Mutational analysis of a minibinder against an EthD family reductase

The target is an EthD family reductase from Pseudomonadota.

Target sequence: MIKLIVAIHRRPDMSPEAFHTHWRTQHAALVKNNPATQKYVRKYVQCHTTAESYAQGEAAFDGTAELWFDSAADRDAFFSDPDYLTHIQPDESRFADMTRTVFFVTEEEAVFECAVV

Starting binder sequence: GPSPATRREIEKQRLLRQNRRNLRDVQRKGARHARSAKRKGDTSEEAKFQARMYDYQIQEAKDMVAEAEAL

Folding the sequences together gives this model.
Amino acid sequence: MIKLIVAIHRRPDMSPEAFHTHWRTQHAALVKNNPATQKYVRKYVQCHTTAESYAQGEAAFDGTAELWFDSAADRDAFFSDPDYLTHIQPDESRFADMTRTVFFVTEEEAVFECAVV
Amino acid sequence: GPSPATRREIEKQRLLRQNRRNLRDVQRKGARHARSAKRKGDTSEEAKFQARMYDYQIQEAKDMVAEAEAL
């Protein structure tokens, strides 16, 4: 299993509030409901830069999209799938500055997880 | 202050400058990645994936320039 981290900056013409709202609602629904997502993506998580982080000054990113795949082949199949290309990809440019986006392929190592009872 | 038409023109020129700079920056990053992959003989799926993402990002940057030009 592999993990892709997509580090995201908002469009330069977009407020943080508008960016986080669109990403959390409209874009999240497109990803969740897409057949390509259901076929290839095992887990999808959005990490949103907090208001407190913005108050500290310039944030490193406006957030991350984190995607888990069973293999590199499944990752590549997702990003070339007609359902992704037709319905998800066009929405990415509505809120993300794709020129500043970073794609970071990783393997997770679960070092510690606290048992919660 | 400036008329509404003048404010729109000022904003258009600001976006054009920013979007053109962003296009050059992502083209430069893509070229750097391609040169590094060639130098290392890197034919891995990760290198190919990154190249495809740069191609996508460059196309989006070109579209953003065109969008600003049409304002």

Every structure here is predicted, and every binding outcome is inferred from those structures rather than measured.

Step 1. In the starting binder, the first template, mutating asparagine 22 to tryptophan and alanine 61 to asparagine is predicted to diminish binding greatly. Asn22, on helix 1, rests against target Thr99, which Ala61 grazes from helix 2. The variant cannot be placed reliably on the target. Both new side chains are larger, so crowding near this target loop is plausible.

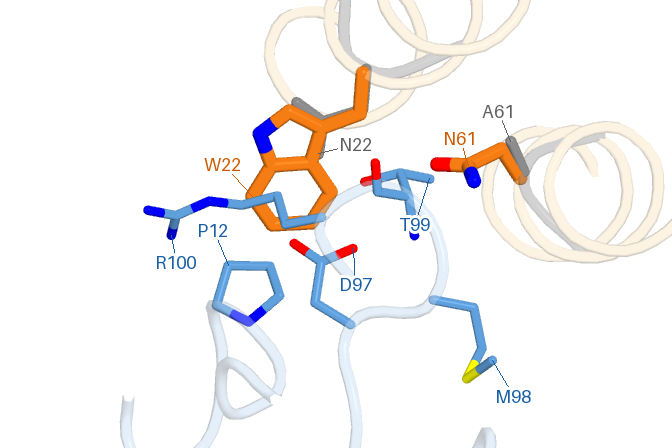
Asparagine 22 to tryptophan and alanine 61 to asparagine, overlaid on the template's pose, with old side chains gray, new ones orange and target Pro12 and Asp97 to Arg100 blue. The close-ups each come from a single predicted structure, whose polar contacts are dashed; only those that persist from model to model count as bonds in the text.

Step 2. A variant combining glutamate 46 to glutamine, tyrosine 56 to threonine and glutamate 60 to methionine ranks worse than the template. Glu46 originally lies against target Val105 and Glu60 against target Met98, while Tyr56 contacts target Gln89 and Met98 and hydrogen-bonds to Glu92. No dependable pose emerges. Threonine is probably too short to replace the tyrosine, although its effect is not isolated.

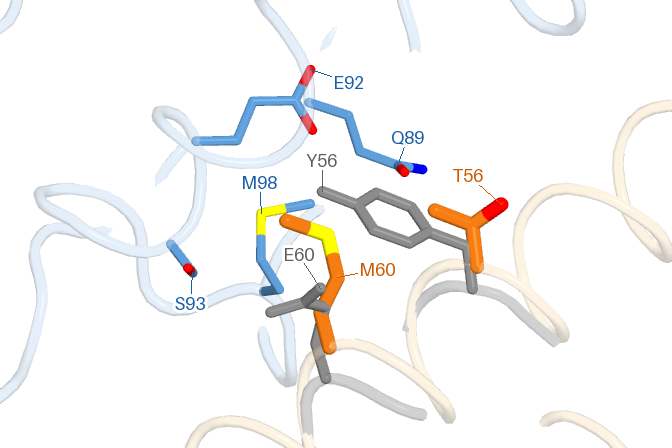
Glutamate 60 to methionine and tyrosine 56 to threonine, with target Gln89, Glu92, Ser93 and Met98.

Step 3. Phenylalanine 49 to isoleucine, alone, is expected to hurt severely. The template's ring sits against target Leu4, Arg75, Phe79, Phe103 and Val105, a largely nonpolar patch formed by strands and a helix. With isoleucine, the binder's position becomes uncertain. Hydrophobicity appears insufficient here without the reach and flat face of the ring.

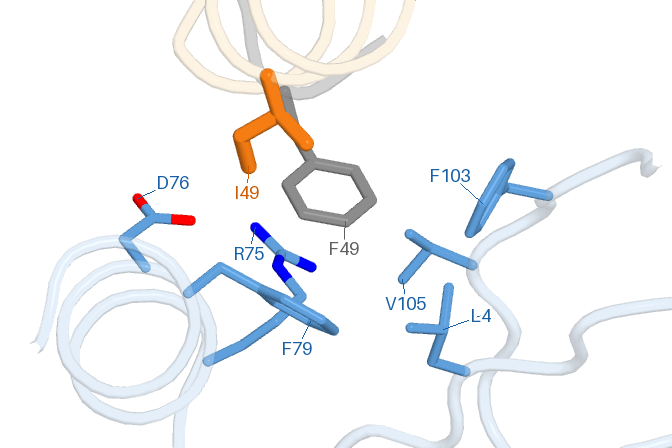
Phenylalanine 49 to isoleucine, with target Leu4, Arg75, Phe79, Phe103 and Val105.

Step 4. Together, glutamine 18 to isoleucine, phenylalanine 49 to glutamate and tyrosine 56 to phenylalanine rank far worse. The complex is too uncertain to show whether Ile18 keeps the contact of Gln18 with target Pro12. In the template's pose, Glu49 would bury a charge in the nonpolar patch, and Phe56 would lack the hydroxyl that bonds to target Glu92. Either could contribute.

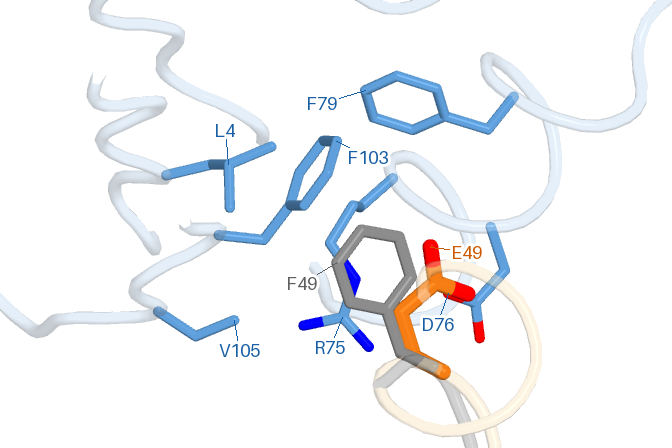
Phenylalanine 49 to glutamate, overlaid on the template's pose beside target Leu4, Arg75, Phe79 and Phe103.

Step 5. With valine 26 to glutamate, phenylalanine 49 to arginine and glutamate 67 to aspartate, the design is expected to be a much weaker binder. In the template, Val26 brushes target Thr99 and Glu67 forms a salt bridge with target Arg11. The variant has no well-defined placement. Losing the Phe49 ring could be explanation enough, given step 3, but the other mutations may add to the loss.

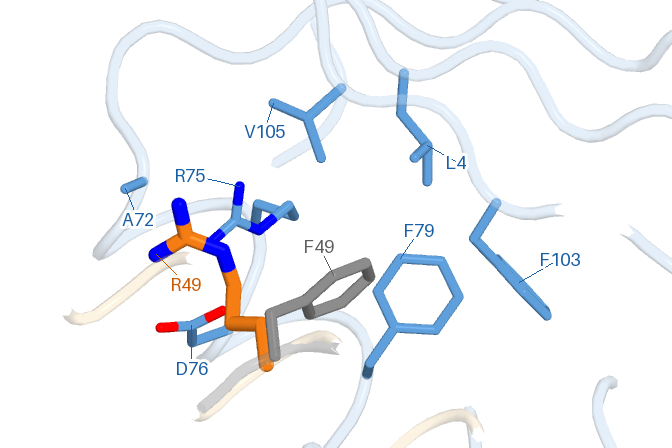
Phenylalanine 49 to arginine, overlaid on the template's pose beside target Leu4, Arg75, Asp76 and Phe79.

Step 6. Methionine 64 to valine is predicted to be tolerated, with no clear gain, and is not retained. Met64 only skims target Pro12, and the shorter valine makes no consistent contact with the target. There seems to be little to lose at this position.

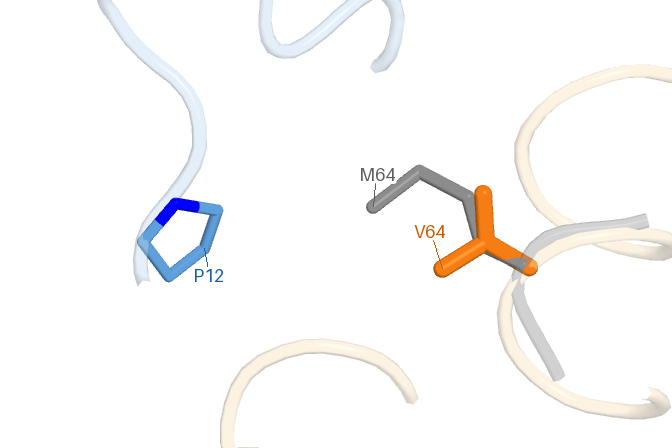
Methionine 64 to valine, with target Pro12.

Step 7. Changing tyrosine 56 to glutamate is predicted to be highly damaging. The mutation removes both the ring that meets target Gln89 and Met98 and the hydroxyl that bonds to target Glu92, and no convincing complex results. Lost packing and repulsion from the Glu92 carboxylate are both reasonable explanations.

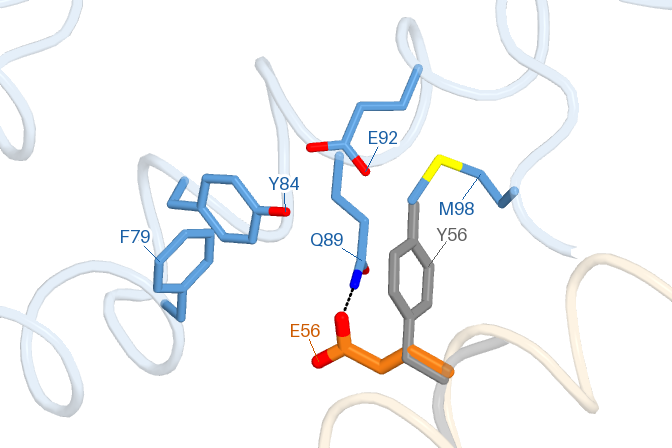
Tyrosine 56 to glutamate, with target Phe79, Tyr84, Gln89, Glu92 and Met98.

Step 8. On its own, alanine 61 to asparagine ranks far worse. The faint contact between Ala61 and target Thr99 does not explain so large an effect, and the variant offers no trustworthy pose. A larger polar side chain may crowd the target loop or disturb the binder's own helices. This mutation could therefore account for step 1 without Trp22.

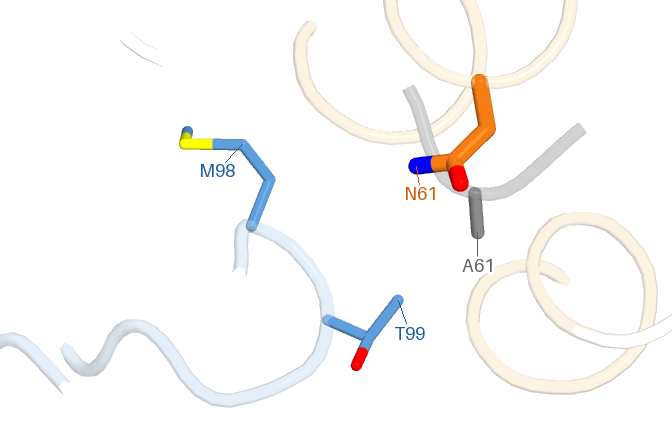
Alanine 61 to asparagine, with target Met98 and Thr99.

Step 9. Glutamate 46 to lysine, tyrosine 56 to phenylalanine and glutamate 60 to aspartate are jointly predicted to diminish binding. The new contacts cannot be read with confidence. Phe56 keeps a ring but cannot hydrogen-bond to target Glu92, Asp60 has less reach toward target Met98, and Lys46 reverses a charge beside target Val105. Their separate costs are unknown.

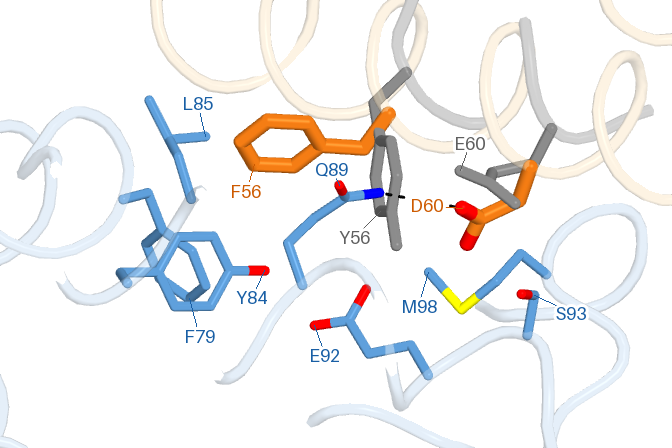
Tyrosine 56 to phenylalanine and glutamate 60 to aspartate, with target Tyr84, Gln89, Glu92 and Met98.

Step 10. Lysine 29 to arginine leaves the ranking essentially unchanged, and the template keeps its lysine. Lys29, on helix 1, just reaches target Thr99, whereas arginine hydrogen-bonds to that residue's backbone. The new bond may do little more than replace bonds to water.

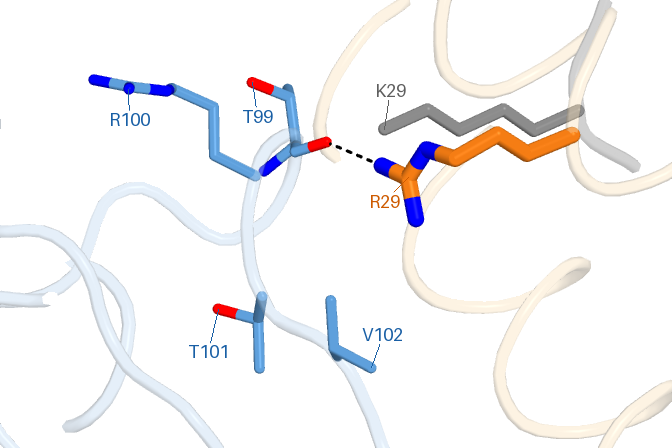
Lysine 29 to arginine, with target Thr99, Arg100, Thr101 and Val102.

Step 11. The combination of glutamate 45 to aspartate, phenylalanine 49 to tyrosine and glutamate 60 to leucine is expected to hurt greatly. Its binding geometry is unresolved. Asp45 preserves the negative charge that Glu45 holds near target Asp76, Leu60 puts a branched side chain by target Met98, and Tyr49 brings a hydroxyl to the nonpolar patch. The hydroxyl may fit poorly, but it is not tested alone.

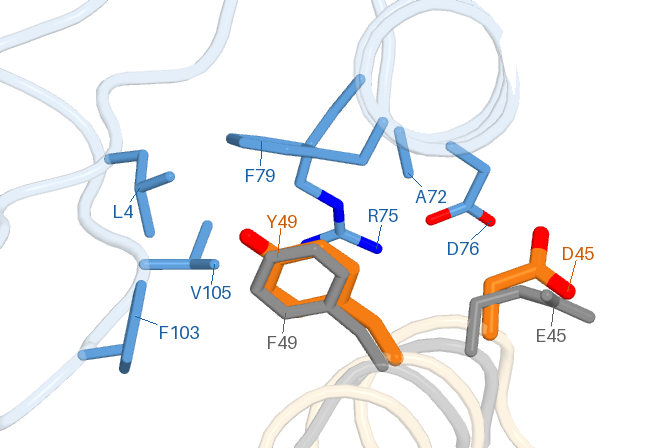
Phenylalanine 49 to tyrosine and glutamate 45 to aspartate, with target Leu4, Arg75, Asp76, Phe79 and Phe103.

Step 12. Glutamate 46 to aspartate is predicted to boost binding greatly, and this variant becomes the template. Asp46 keeps the contact with target Val105 and adds a salt bridge to target Arg75, which also gains a hydrogen bond to the backbone of binder Glu45. Since the charge is unchanged, the likely benefit is geometric, with the shorter side chain holding its carboxylate where the arginine can meet it.

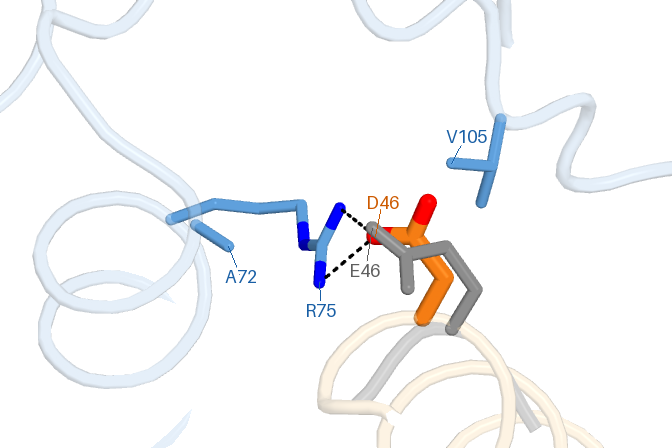
Glutamate 46 to aspartate, with target Ala72, Arg75 and Val105.

Step 13. Mutating glutamate 45 to serine, glutamate 60 to alanine and alanine 61 to glycine gives a design that ranks far better, and all three are carried forward. Ser45 lightly touches target Ala72, Arg75 and Asp76, giving up the backbone bond to Arg75 but removing a like charge beside Asp76. Ala60 still rests on target Met98, and Gly61 still grazes target Thr99. Elsewhere, binder Leu15 gains packing against target Pro12 and Asp13, and binder Asn22 trades its Thr99 contact for a hydrogen bond to target Asp97. Less repulsion and less bulk may let the helices settle better, though no single mutation can be credited.

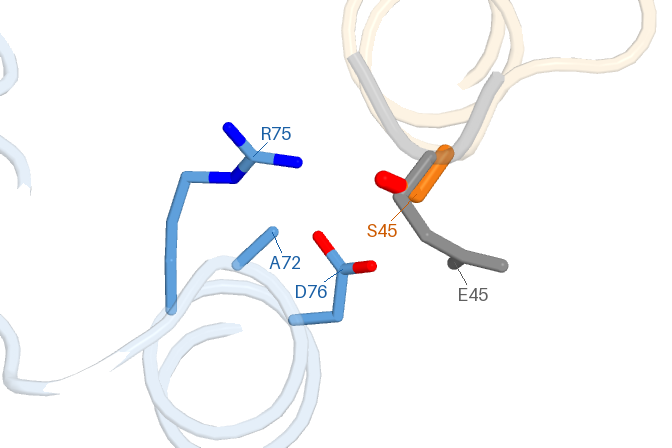
Glutamate 45 to serine, with target Ala72, Arg75 and Asp76.

Step 14. Glutamine 18 to isoleucine with glutamine 57 to arginine is predicted to be advantageous, and the pair enters the template. Ile18 lies against target Pro12, as Gln18 does. Arg57 preserves the glutamine's packing on target Met98 and Phe103 and its hydrogen bonds to the backbone of Met98 and Thr101, while adding one to the backbone of Thr99. Arginine's donors suit a loop's exposed carbonyls, and isoleucine suits a nonpolar proline ring, so either may supply the gain.

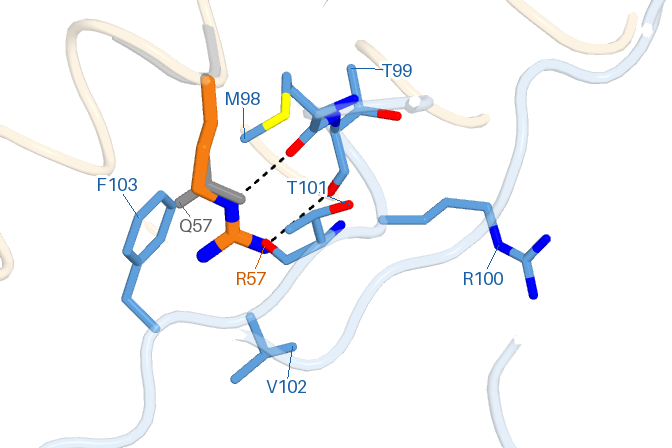
Glutamine 57 to arginine, with target Met98 to Phe103.

Step 15. A design bearing phenylalanine 49 to valine, tyrosine 56 to arginine and alanine 60 to glycine is expected to be a weaker binder than the template. Val49 reaches target Arg75 but loses Leu4, Phe79, Phe103 and Val105. Arg56 forms a salt bridge with target Glu92 and a hydrogen bond with Tyr84, without the tyrosine's packing. Gly60 scarcely meets target Met98, and binder Arg57 loses its bond to that residue's backbone, while binder Asn22 regains contact with target Thr99. The new polar interactions apparently fail to repay the lost packing.

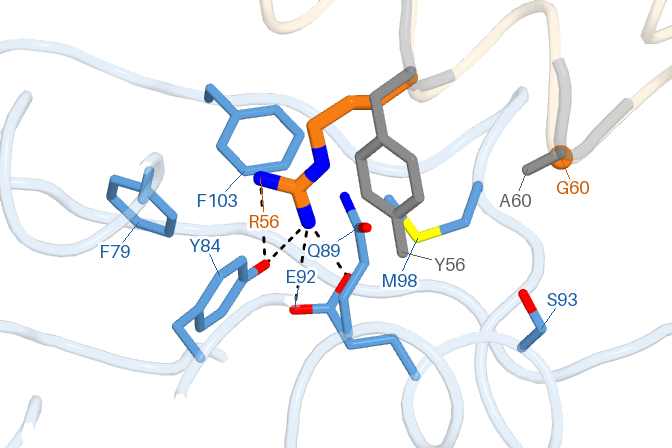
Tyrosine 56 to arginine and alanine 60 to glycine, with target Tyr84, Gln89, Glu92 and Met98.

Step 16. Serine 45 to histidine ranks about level with the template and is not adopted. Where serine makes only glancing contacts, histidine lies against target Ala72 and Ala73 and hydrogen-bonds to Asp76, which binder Phe49 now also touches. Extra contact seems to matter little here once the negative charge is gone.

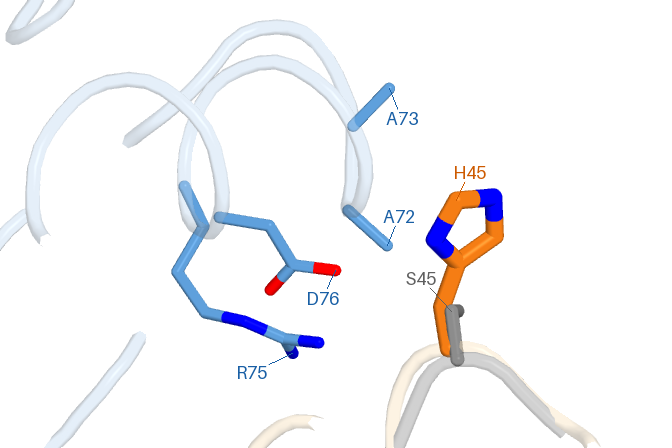
Serine 45 to histidine, with target Ala72, Ala73, Arg75 and Asp76.

Step 17. Serine 45 to alanine plus methionine 64 to arginine is predicted to be neutral, so the template stands. Ala45 makes the same light contacts as serine. Met64, which in this template lies against target Arg11, Pro12 and Asp97, gives way to an arginine that packs only on Arg11 and brings a like charge close to it. The contacts do not explain why this carries no evident cost.

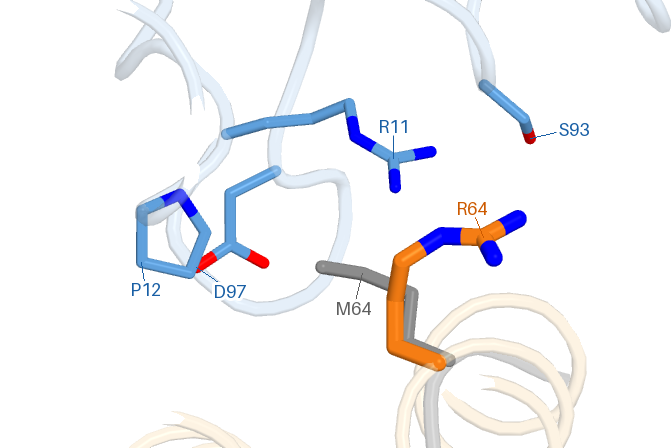
Methionine 64 to arginine, with target Arg11, Pro12, Ser93 and Asp97.

Step 18. Glutamine 50 to methionine and methionine 64 to leucine are together expected neither to help nor to hurt, and are not kept. Met50 replaces a hydrogen bond to the backbone of target Phe103 with packing on the same residue, and Leu64 retains only the contact with target Asp97. Both positions may be permissive, or the effects may offset each other.

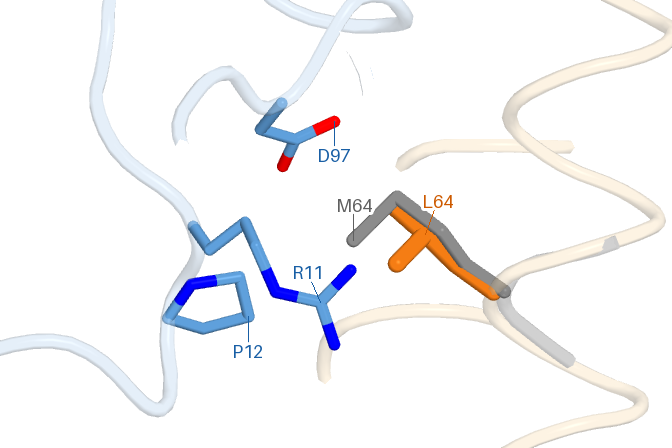
Methionine 64 to leucine, with target Arg11, Pro12 and Asp97.

The best design overall is the template from step 14, which carries Ile18, Ser45, Asp46, Arg57, Ala60 and Gly61. It ranks far better than the start, and its interface is predicted with confidence.

Final binder sequence: GPSPATRREIEKQRLLRINRRNLRDVQRKGARHARSAKRKGDTSSDAKFQARMYDYRIQAGKDMVAEAEAL

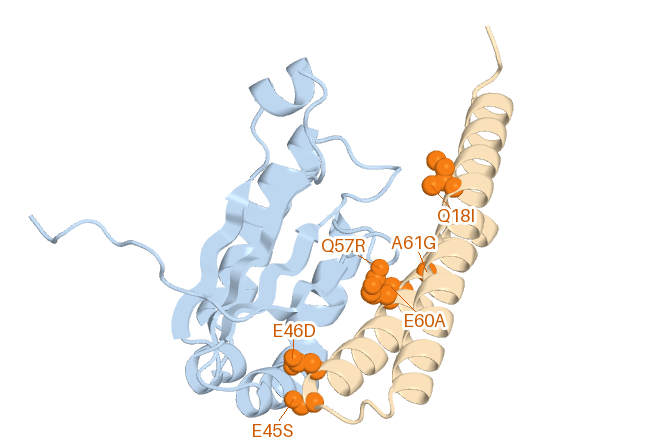
The whole final complex, with the target pale blue, the binder pale orange and side chains that differ from the start as orange spheres.

Against this target, the predictions favor an interface carried mainly by binder helix 2. They prefer phenylalanine at position 49, on the target patch around Leu4, Phe79, Phe103 and Val105, and tyrosine at 56, where it both packs on target Met98 and bonds to Glu92. Aspartate at 46, paired with target Arg75, is the one gain traced to a single mutation. As parts of combinations, the predictions also favor an uncharged residue at 45, small residues at 60 and 61, arginine at 57 to bond with the target backbone from Met98 to Thr101, and isoleucine at 18, where helix 1 meets target Pro12.

The clearest predicted liabilities are replacing binder Phe49, putting glutamate at 56 and enlarging position 61 to asparagine. A negative charge facing target Asp76 is probably also best avoided. Binder positions 29 and 64, and perhaps 50, accept the substitutions tried with little predicted change.